# Side-chain swaps in a minibinder against dipeptidyl-peptidase 6

The target is dipeptidyl-peptidase 6 from Chryseobacterium, possibly a single domain of it.

Target sequence: MNKGICNVTVAPVRAENSDKAEIVTEMLFGESADILEVNKNWTKIKMHYDGYEGWIDTKQLRLVTEEDLARRKVTVVTEDFSSVLMKDGKTLLSMGSEVEFPVVASRRSHDLRESIALAAKEFLNVPYLWGGKSFFAIDCSGFTQLVYKIHDINYPEIPTSRQKLAFP

The site consists mainly of two target helices, spanning roughly L112 to F123 and C140 to Y148, and their neighboring loops. The binder has 76 residues.

Starting binder: MDEIFKKILERALKNLPKRPPPSPRKIPTEQVELTPEEEAAFPGNIGVLEDPDGDPFVMMRKGKRAEVSRLPLNLN

The two are predicted to dock like this:
């Protein structure tokens, strides 16, 4: 099995295979990744959403096959947060989590500018966390990613000539 | 409220690139020291400064500092 699905509310993804290493991003519940290396307590992954690589605690992943992923039908959580009752207890879900069941529709603007402003009001009391990408703790890059994700906008990792022109 | 964000943005722009990277996790950010007045007036932990003709900016407060980032609307 060379794929993983995050099975906790939010899993830190780190620069190194250590609990002391910098958090470079996070993996939200239900998000999937390629498994690049498995090392006892640590697994190196490449996130499917944005191609970001890092190390995650092995127990925070459910190992799956590519066929398992192909059969999934996922819905992105667009509410700021929600919860689901699982076999082993309740799990909180951040905006941006991926689930295999219908979610309650959120009031979202079709206009990206308006949605960004509305999301900022929703996130007003969310604390800053370097590398954070959830409704529970977030940074500027994580906030941007969440707002774009709920509008079905990805930042492609692979270059285009237009992307290179977006920076001076 | 926007006046405080404009002052914070003015200082951040000295070091922020004008265009973002291709990935949201690689969007350049700038840390700006807040004056005591700005810290007291910052509304909660996050704000957005709108620009109808350009990209908005998102700002997040952490203690005496704010992280500032351009929020690119034109993703290619």
């Amino acid at each position: 099995m060379n794929k993983g699905i995050c099975n906790v509310t939010v899993a830190p993804v780190r620069a190194e295979n250590s609990d002391k290493a910098e958090i470079v991003t996070e993996m939200l519940f239900g998000e999937s990744a390629d498994i690049l290396e498995v090392n006892k307590n640590w697994t190196k992954i490449k996130m499917h959403y944005d191609g970001y690589e890092g190390w995650i605690d092995t127990k925070q992943l459910r190992l799956v096959t590519e066929e398992d992923l192909a059969r999934r039908k996922v819905t992105v959580v667009t509410e700021d947060f929600s919860s689901v009752l699982m076999k082993d207890g309740k799990t909180l879900l951040s905006m941006g989590s991926e689930v295999e069941f219908p979610v309650v529709a959120s009031r979202r603007s079709h206009d990206l500018r308006e949605s960004i402003a509305l999301a900022a009001k929703e996130f007003l009391n969310v604390p800053y966390l370097w590398g954070g990408k959830s409704f529970f703790a977030i940074d500027c890059s994580g906030f941007t990613q969440l707002v774009y994700k709920i509008h079905d906008i990805n930042y492609p990792e692979i270059p285009t000539s237009r992307q290179k022109l977006a920076f001076p | 409220m926007d006046e405080i964000f404009k002052k914070i943005l003015e200082r951040a722009l000295k070091n922020l690139p004008k265009r973002p990277p291709p990935s949201p996790r690689k969007i350049p950010t700038e840390q700006v020291e807040l004056t005591p007045e700005e810290e007291a007036a910052f509304p909660g932990n996050i704000g957005v400064l709108e620009d109808p003709d350009g990209d908005p900016f998102v700002m997040m407060r952490k203690g005496k500092r704010a992280e500032v980032s351009r929020l690119p609307l034109n993703l290619n």

All structures and binding outcomes here are computed predictions, not measurements. Each mutant is compared with the parent, meaning the best design so far, and every swap is in the binder.

## P43->Y and R61->Q

Q: Loop residue P43 grazes target L124, and strand residue R61 grazes target Y128. What happens to binding with P43->Y and R61->Q?

A: Predicted binding deteriorates, and the parent stays. The mutant has no reliable pose, so the contacts cannot show which swap is responsible.

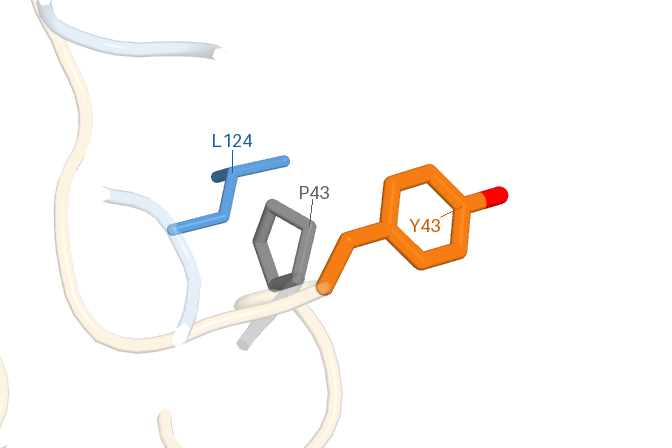
P43->Y beside target L124, with the old side chain gray, the new one orange and target residues blue. Only one of the repeated predictions is pictured each time, with dashes for its possible hydrogen bonds; the text counts only contacts that most of the models share.

## I46->V and S69->F

Q: On the binder's strands, I46 rests against target A120, F123, L124 and F143, while S69 skims target C140. How does a mutant with I46->V and S69->F fare?

A: About equally, by prediction, so the parent stays. The smaller V46 keeps only A120 and F123, while F69 presses on C140. The pose shifts, and binder E67 loses its hydrogen bond to target Y128. Gains and losses may cancel.

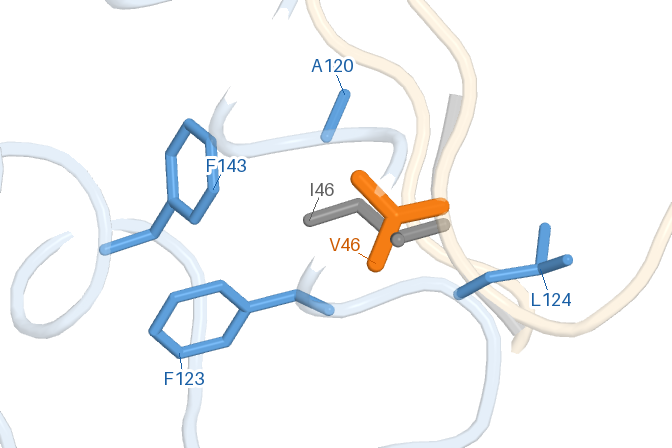
I46->V with target A120, F123, L124 and F143.

## L71->S

Q: Loop residue L71 nestles among target I116, F143, T144 and Y148. Is L71->S a good or bad idea?

A: Bad idea: predicted binding drops, and the swap is discarded. No dependable pose emerges. A small polar serine probably cannot fill this largely hydrophobic patch.

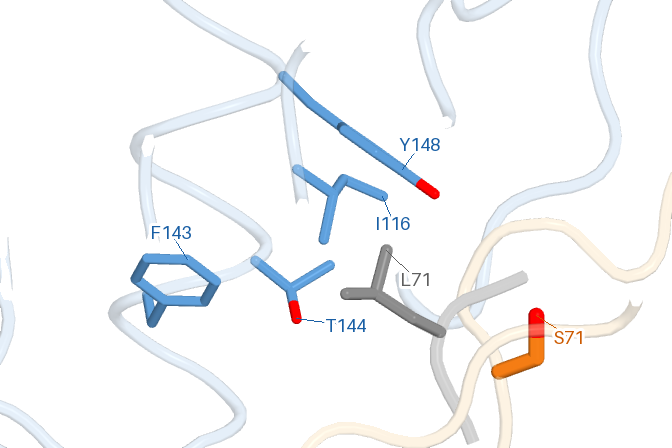
L71->S with target I116, F143, T144 and Y148.

## Q31->F

Q: Strand residue Q31 only brushes target Y128. Does binding get worse or better with Q31->F?

A: Better, the prediction says, and this mutant becomes the parent. F31 lies against target Y128 and W130, whose aromatic rings likely suit another ring. Binder K26 also gains a salt bridge to target D139, and binder I27 a backbone hydrogen bond to target S141.

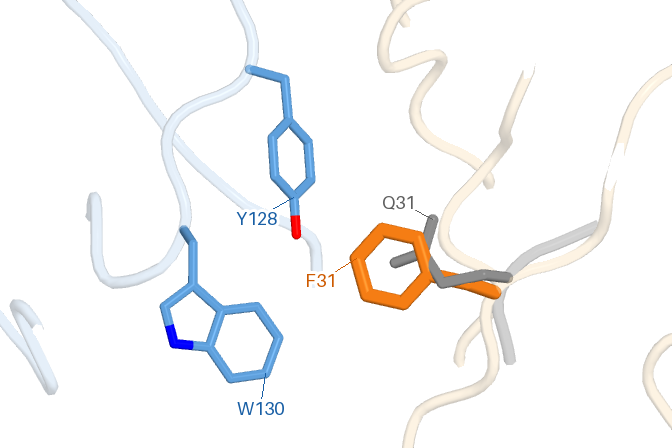
Q31->F with target Y128 and W130.

## P43->M

Q: P43 sits at the fringe of target L124. What happens to binding with P43->M alone?

A: It is expected to deteriorate, so the parent stays. M43 finds no lasting contact, and binder D51 loses its backbone hydrogen bond to target R113. Both mutants lacking this proline do worse, suggesting that its rigidity shapes the loop.

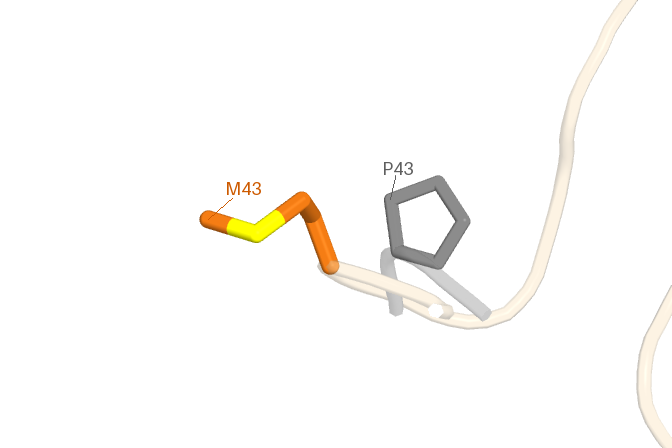
P43->M, with no target residue near enough to draw.

## L75->I

Q: L75, in the binder's tail, leans on target Y148. How does the L75->I mutant fare?

A: About equally in the model, and the parent stays. I75 also meets Y148, which seems indifferent to the branching of this side chain.

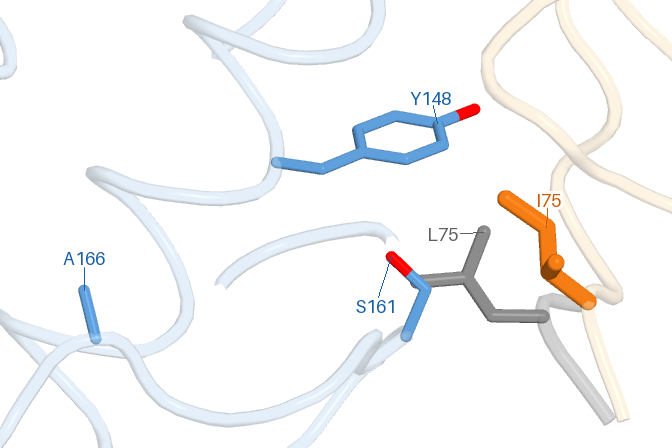
L75->I with target Y148, S161 and A166.

## V58->I and M59->R

Q: Strand residue V58 contacts target C140 and F143, and M59 grazes C140. Are V58->I and M59->R a good or bad idea?

A: Bad idea: modelled binding drops, and neither is kept. Both positions retain their contacts, which leaves the decline unexplained.

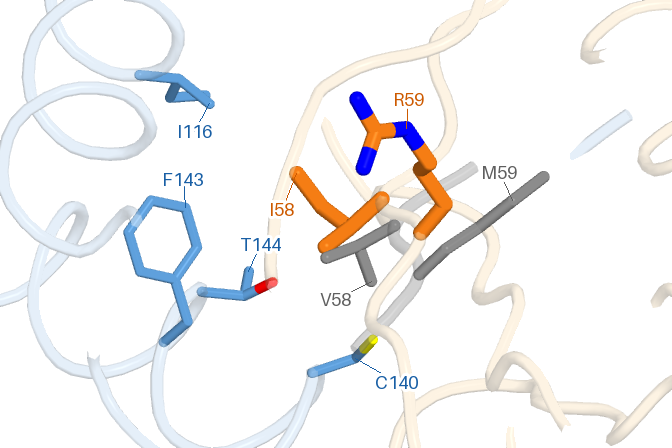
V58->I and M59->R with target I116, C140, F143 and T144.

## F31->L and P56->G

Q: F31 lies against target Y128 and W130, while loop residue P56 skims target R113 and I116. Does binding get worse or better with F31->L and P56->G?

A: Worse, by prediction, so the parent stays. L31 holds no stable contact, G56 brushes only R113, and binder K26 loses its salt bridge to target D139. This fits a preference for a ring at 31, though glycine may also loosen its loop.

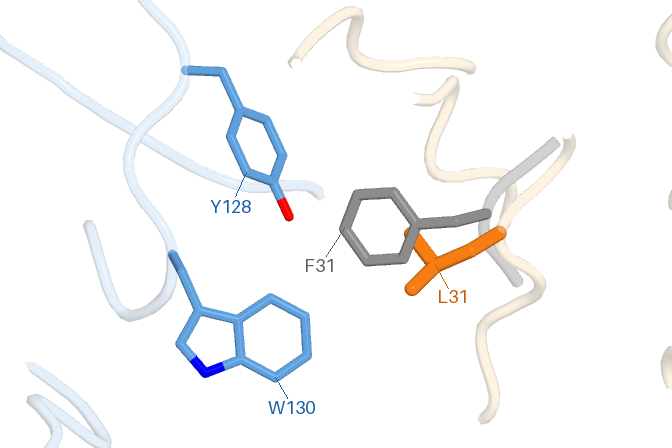
F31->L with target Y128 and W130.

## L71->I

Q: L71 sits against target I116, F143, T144 and Y148. What happens to binding with L71->I?

A: Predicted binding improves, making this the parent. I71 keeps I116, F143 and Y148 but adds no partner, so the contacts do not explain the gain. Unlike serine, isoleucine preserves hydrophobic bulk, and its shape may fit better than leucine's.

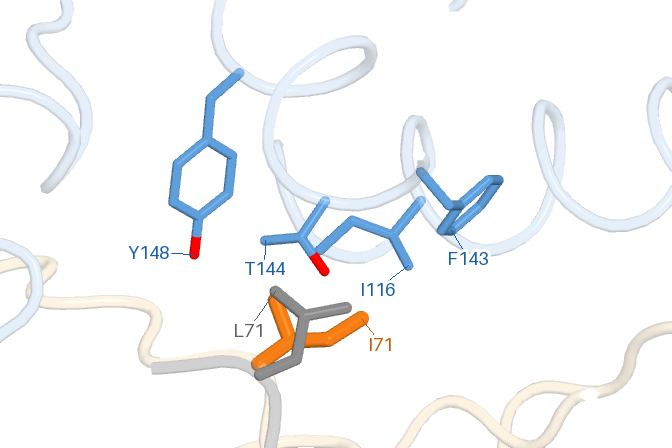
L71->I with target I116, F143, T144 and Y148.

## V48->P and R70->E

Q: On the strands, V48 touches target I116 and A120, while R70 has no regular partner. How does a mutant with V48->P and R70->E fare?

A: Far worse in the prediction, and it is discarded. Its pose is uncertain. Proline lacks the backbone NH used in strand pairing and may disrupt the sheet, but the charge reversal could also matter.

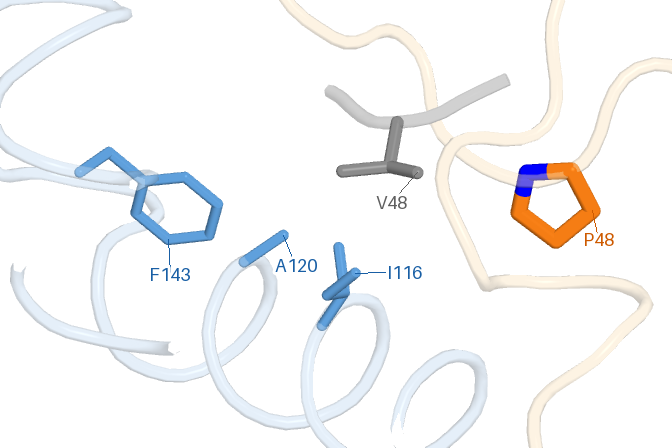
V48->P laid onto the parent's pose, with target I116, A120 and F143.

## L75->Y

Q: In the current parent, L75 makes no consistent target contact. Is L75->Y a good or bad idea?

A: Neither, really: predicted binding holds steady, and the parent stays. Y75 reaches target Y148, but contact from this tail position apparently adds little.

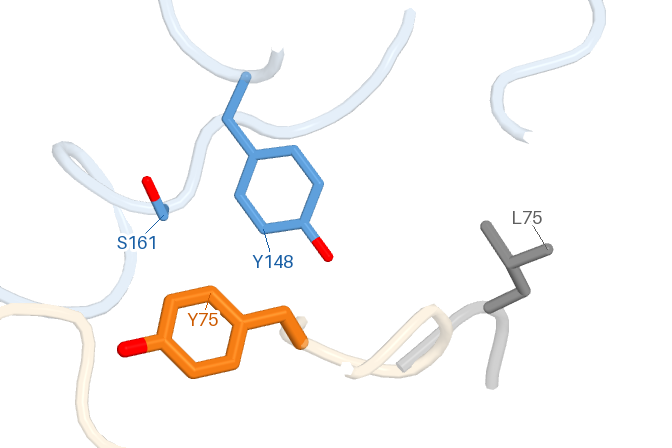
L75->Y with target Y148 and S161, the old binder laid onto the new pose.

## T29->W

Q: Strand residue T29 rests on target W130. Does binding get worse or better with T29->W?

A: Most likely neither, says the model, so the parent stays. W29 still meets W130, while binder I27 leaves target T144 and binder D51 loses its backbone hydrogen bond to target R113. These losses may offset any benefit from the larger surface.

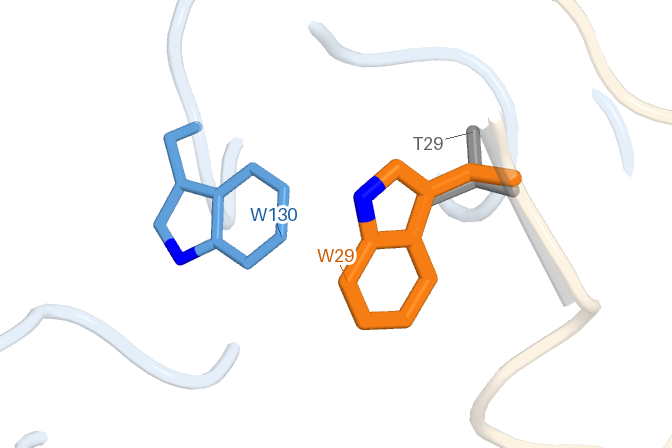
T29->W with target W130.

## N45->A and V68->I

Q: Loop residue N45 hydrogen-bonds to the backbone of target L124 and V126 and rests against V126. Strand residue V68 grazes target C140. What happens with N45->A and V68->I?

A: Predicted binding deteriorates sharply, and neither is kept. No trustworthy pose remains. Losing asparagine's amide, which suits exposed backbone, is a plausible cause, though V68->I may contribute.

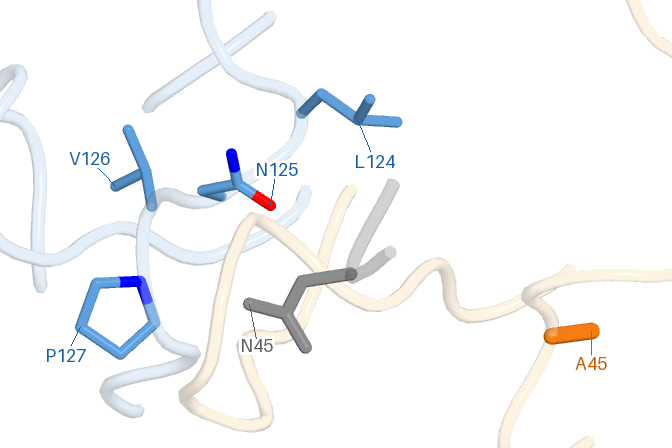
N45->A laid onto the parent's pose, with target L124, N125, V126 and P127.

## M59->F and S69->G

Q: On neighboring strands, M59 skims target C140 and S69 sits against it. How does a mutant with M59->F and S69->G fare?

A: It is predicted to fare better and becomes the parent. F59 has no persistent target contact, and G69 only brushes C140. Binder R25 now reaches target D50 and binder I27 reaches C140, although binder N45 loses its hydrogen bond to target V126. The benefit may be indirect, and neither swap can be credited alone.

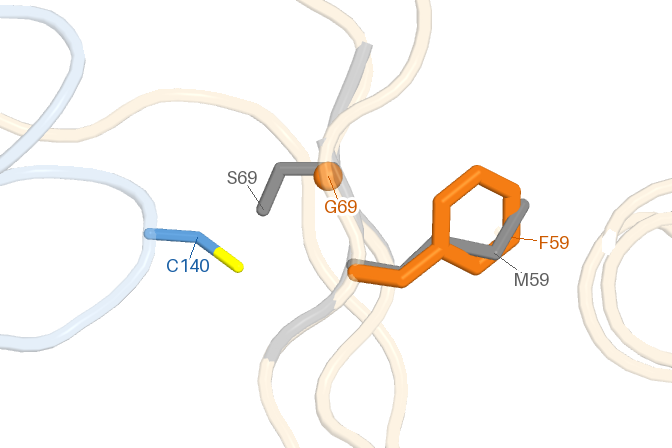
S69->G and M59->F with target C140.

## L73->A

Q: Loop residue L73 touches target L112 and R113. Is L73->A a good or bad idea?

A: Neither: computed binding holds steady, and the parent stays. A73 keeps only R113. Binder E50 now meets target A117 and binder N74 hydrogen-bonds to R113, perhaps compensating.

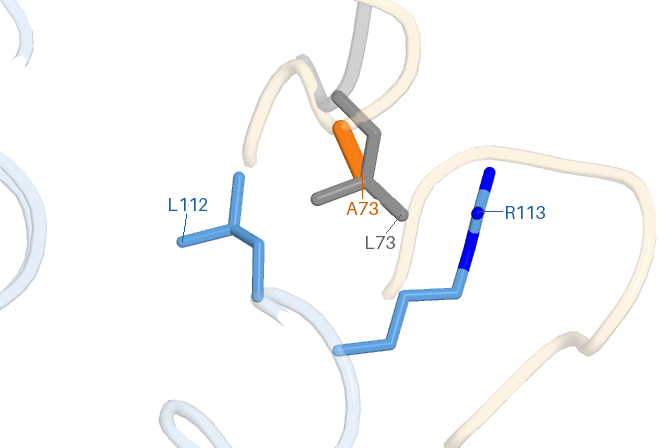
L73->A with target L112 and R113, the old binder laid onto the new pose.

## P52->Y and N76->F

Q: Loop residue P52 grazes target R113, and terminal N76 has no lasting partner. Does binding get worse or better with P52->Y and N76->F?

A: Better, by prediction, and both carry forward. F76 settles on target L112 and Y148, while binder Y52 makes no stable contact. Binder E50 takes over from D51 in hydrogen-bonding to target R113 through its backbone. Covering hydrophobic surface with F76 is a plausible reason, but that swap is never tested alone.

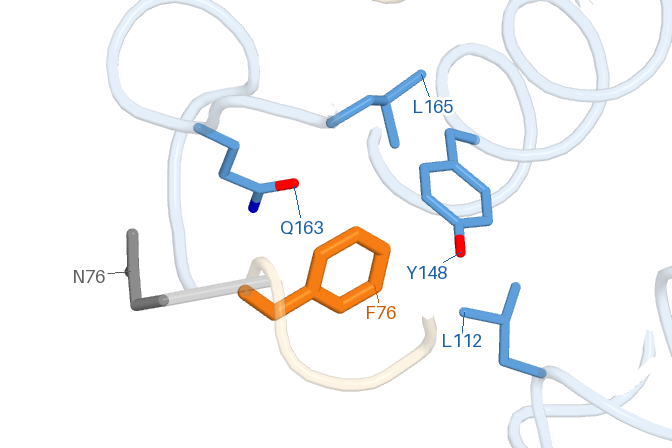
N76->F with target L112, Y148, Q163 and L165, the old binder laid onto the new pose.

## V58->K and L75->I

Q: V58 contacts target C140 and F143, and L75 now touches target A166. What happens with V58->K and L75->I?

A: Predicted binding deteriorates greatly, so the parent stays. The pose cannot be placed reliably. Since L75->I was neutral in an earlier parent, the likelier cause is a charged lysine forced against nonpolar surface.

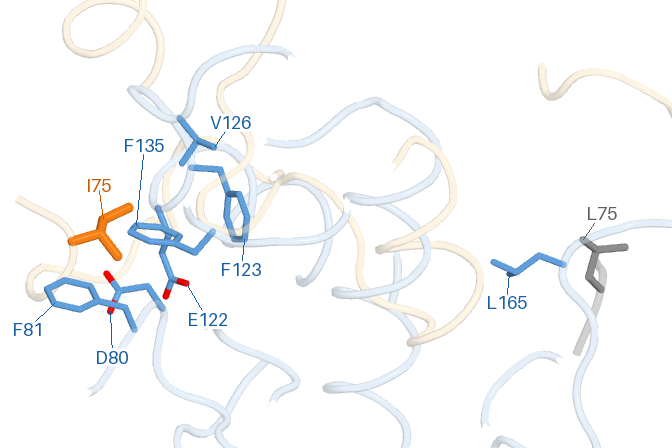
L75->I laid onto the parent's pose, with target residues including F123, V126, F135 and L165.

## The final design

The best design carries Q31->F, P52->Y, M59->F, S69->G, L71->I and N76->F. It is predicted to bind far better than the start, with a confidently modelled interface.

Final binder: MDEIFKKILERALKNLPKRPPPSPRKIPTEFVELTPEEEAAFPGNIGVLEDYDGDPFVFMRKGKRAEVGRIPLNLF

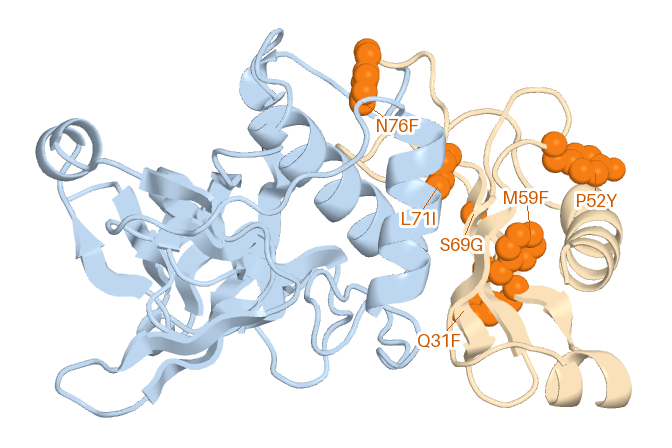
The final complex, target pale blue and binder pale orange, with side chains that differ from the start as orange spheres.

## What this target wants

The predictions favor a hydrophobic center, with binder I46, V48, V58 and I71 covering target I116, A120, F123, C140, F143 and Y148. Isoleucine does best of the residues tried at 71. Beside this center, they favor an aromatic ring at binder 31 against target Y128 and W130, where binder M60 and E67 also engage Y128.

Around the rim, the favored design keeps binder N45 against the backbone of target L124 to V126 and the binder's E50 to G54 loop against target R113. It places binder F76 on target L112 and Y148, and includes F59 and G69 as a pair. Binder positions 29, 73 and 75 tolerate the swaps tried without predicted gain.

The predictions argue against serine at binder 71 and against replacing P43. Less certainly, because these come from paired swaps, they discourage charge at 58, proline at 48, leucine at 31 and alanine at 45.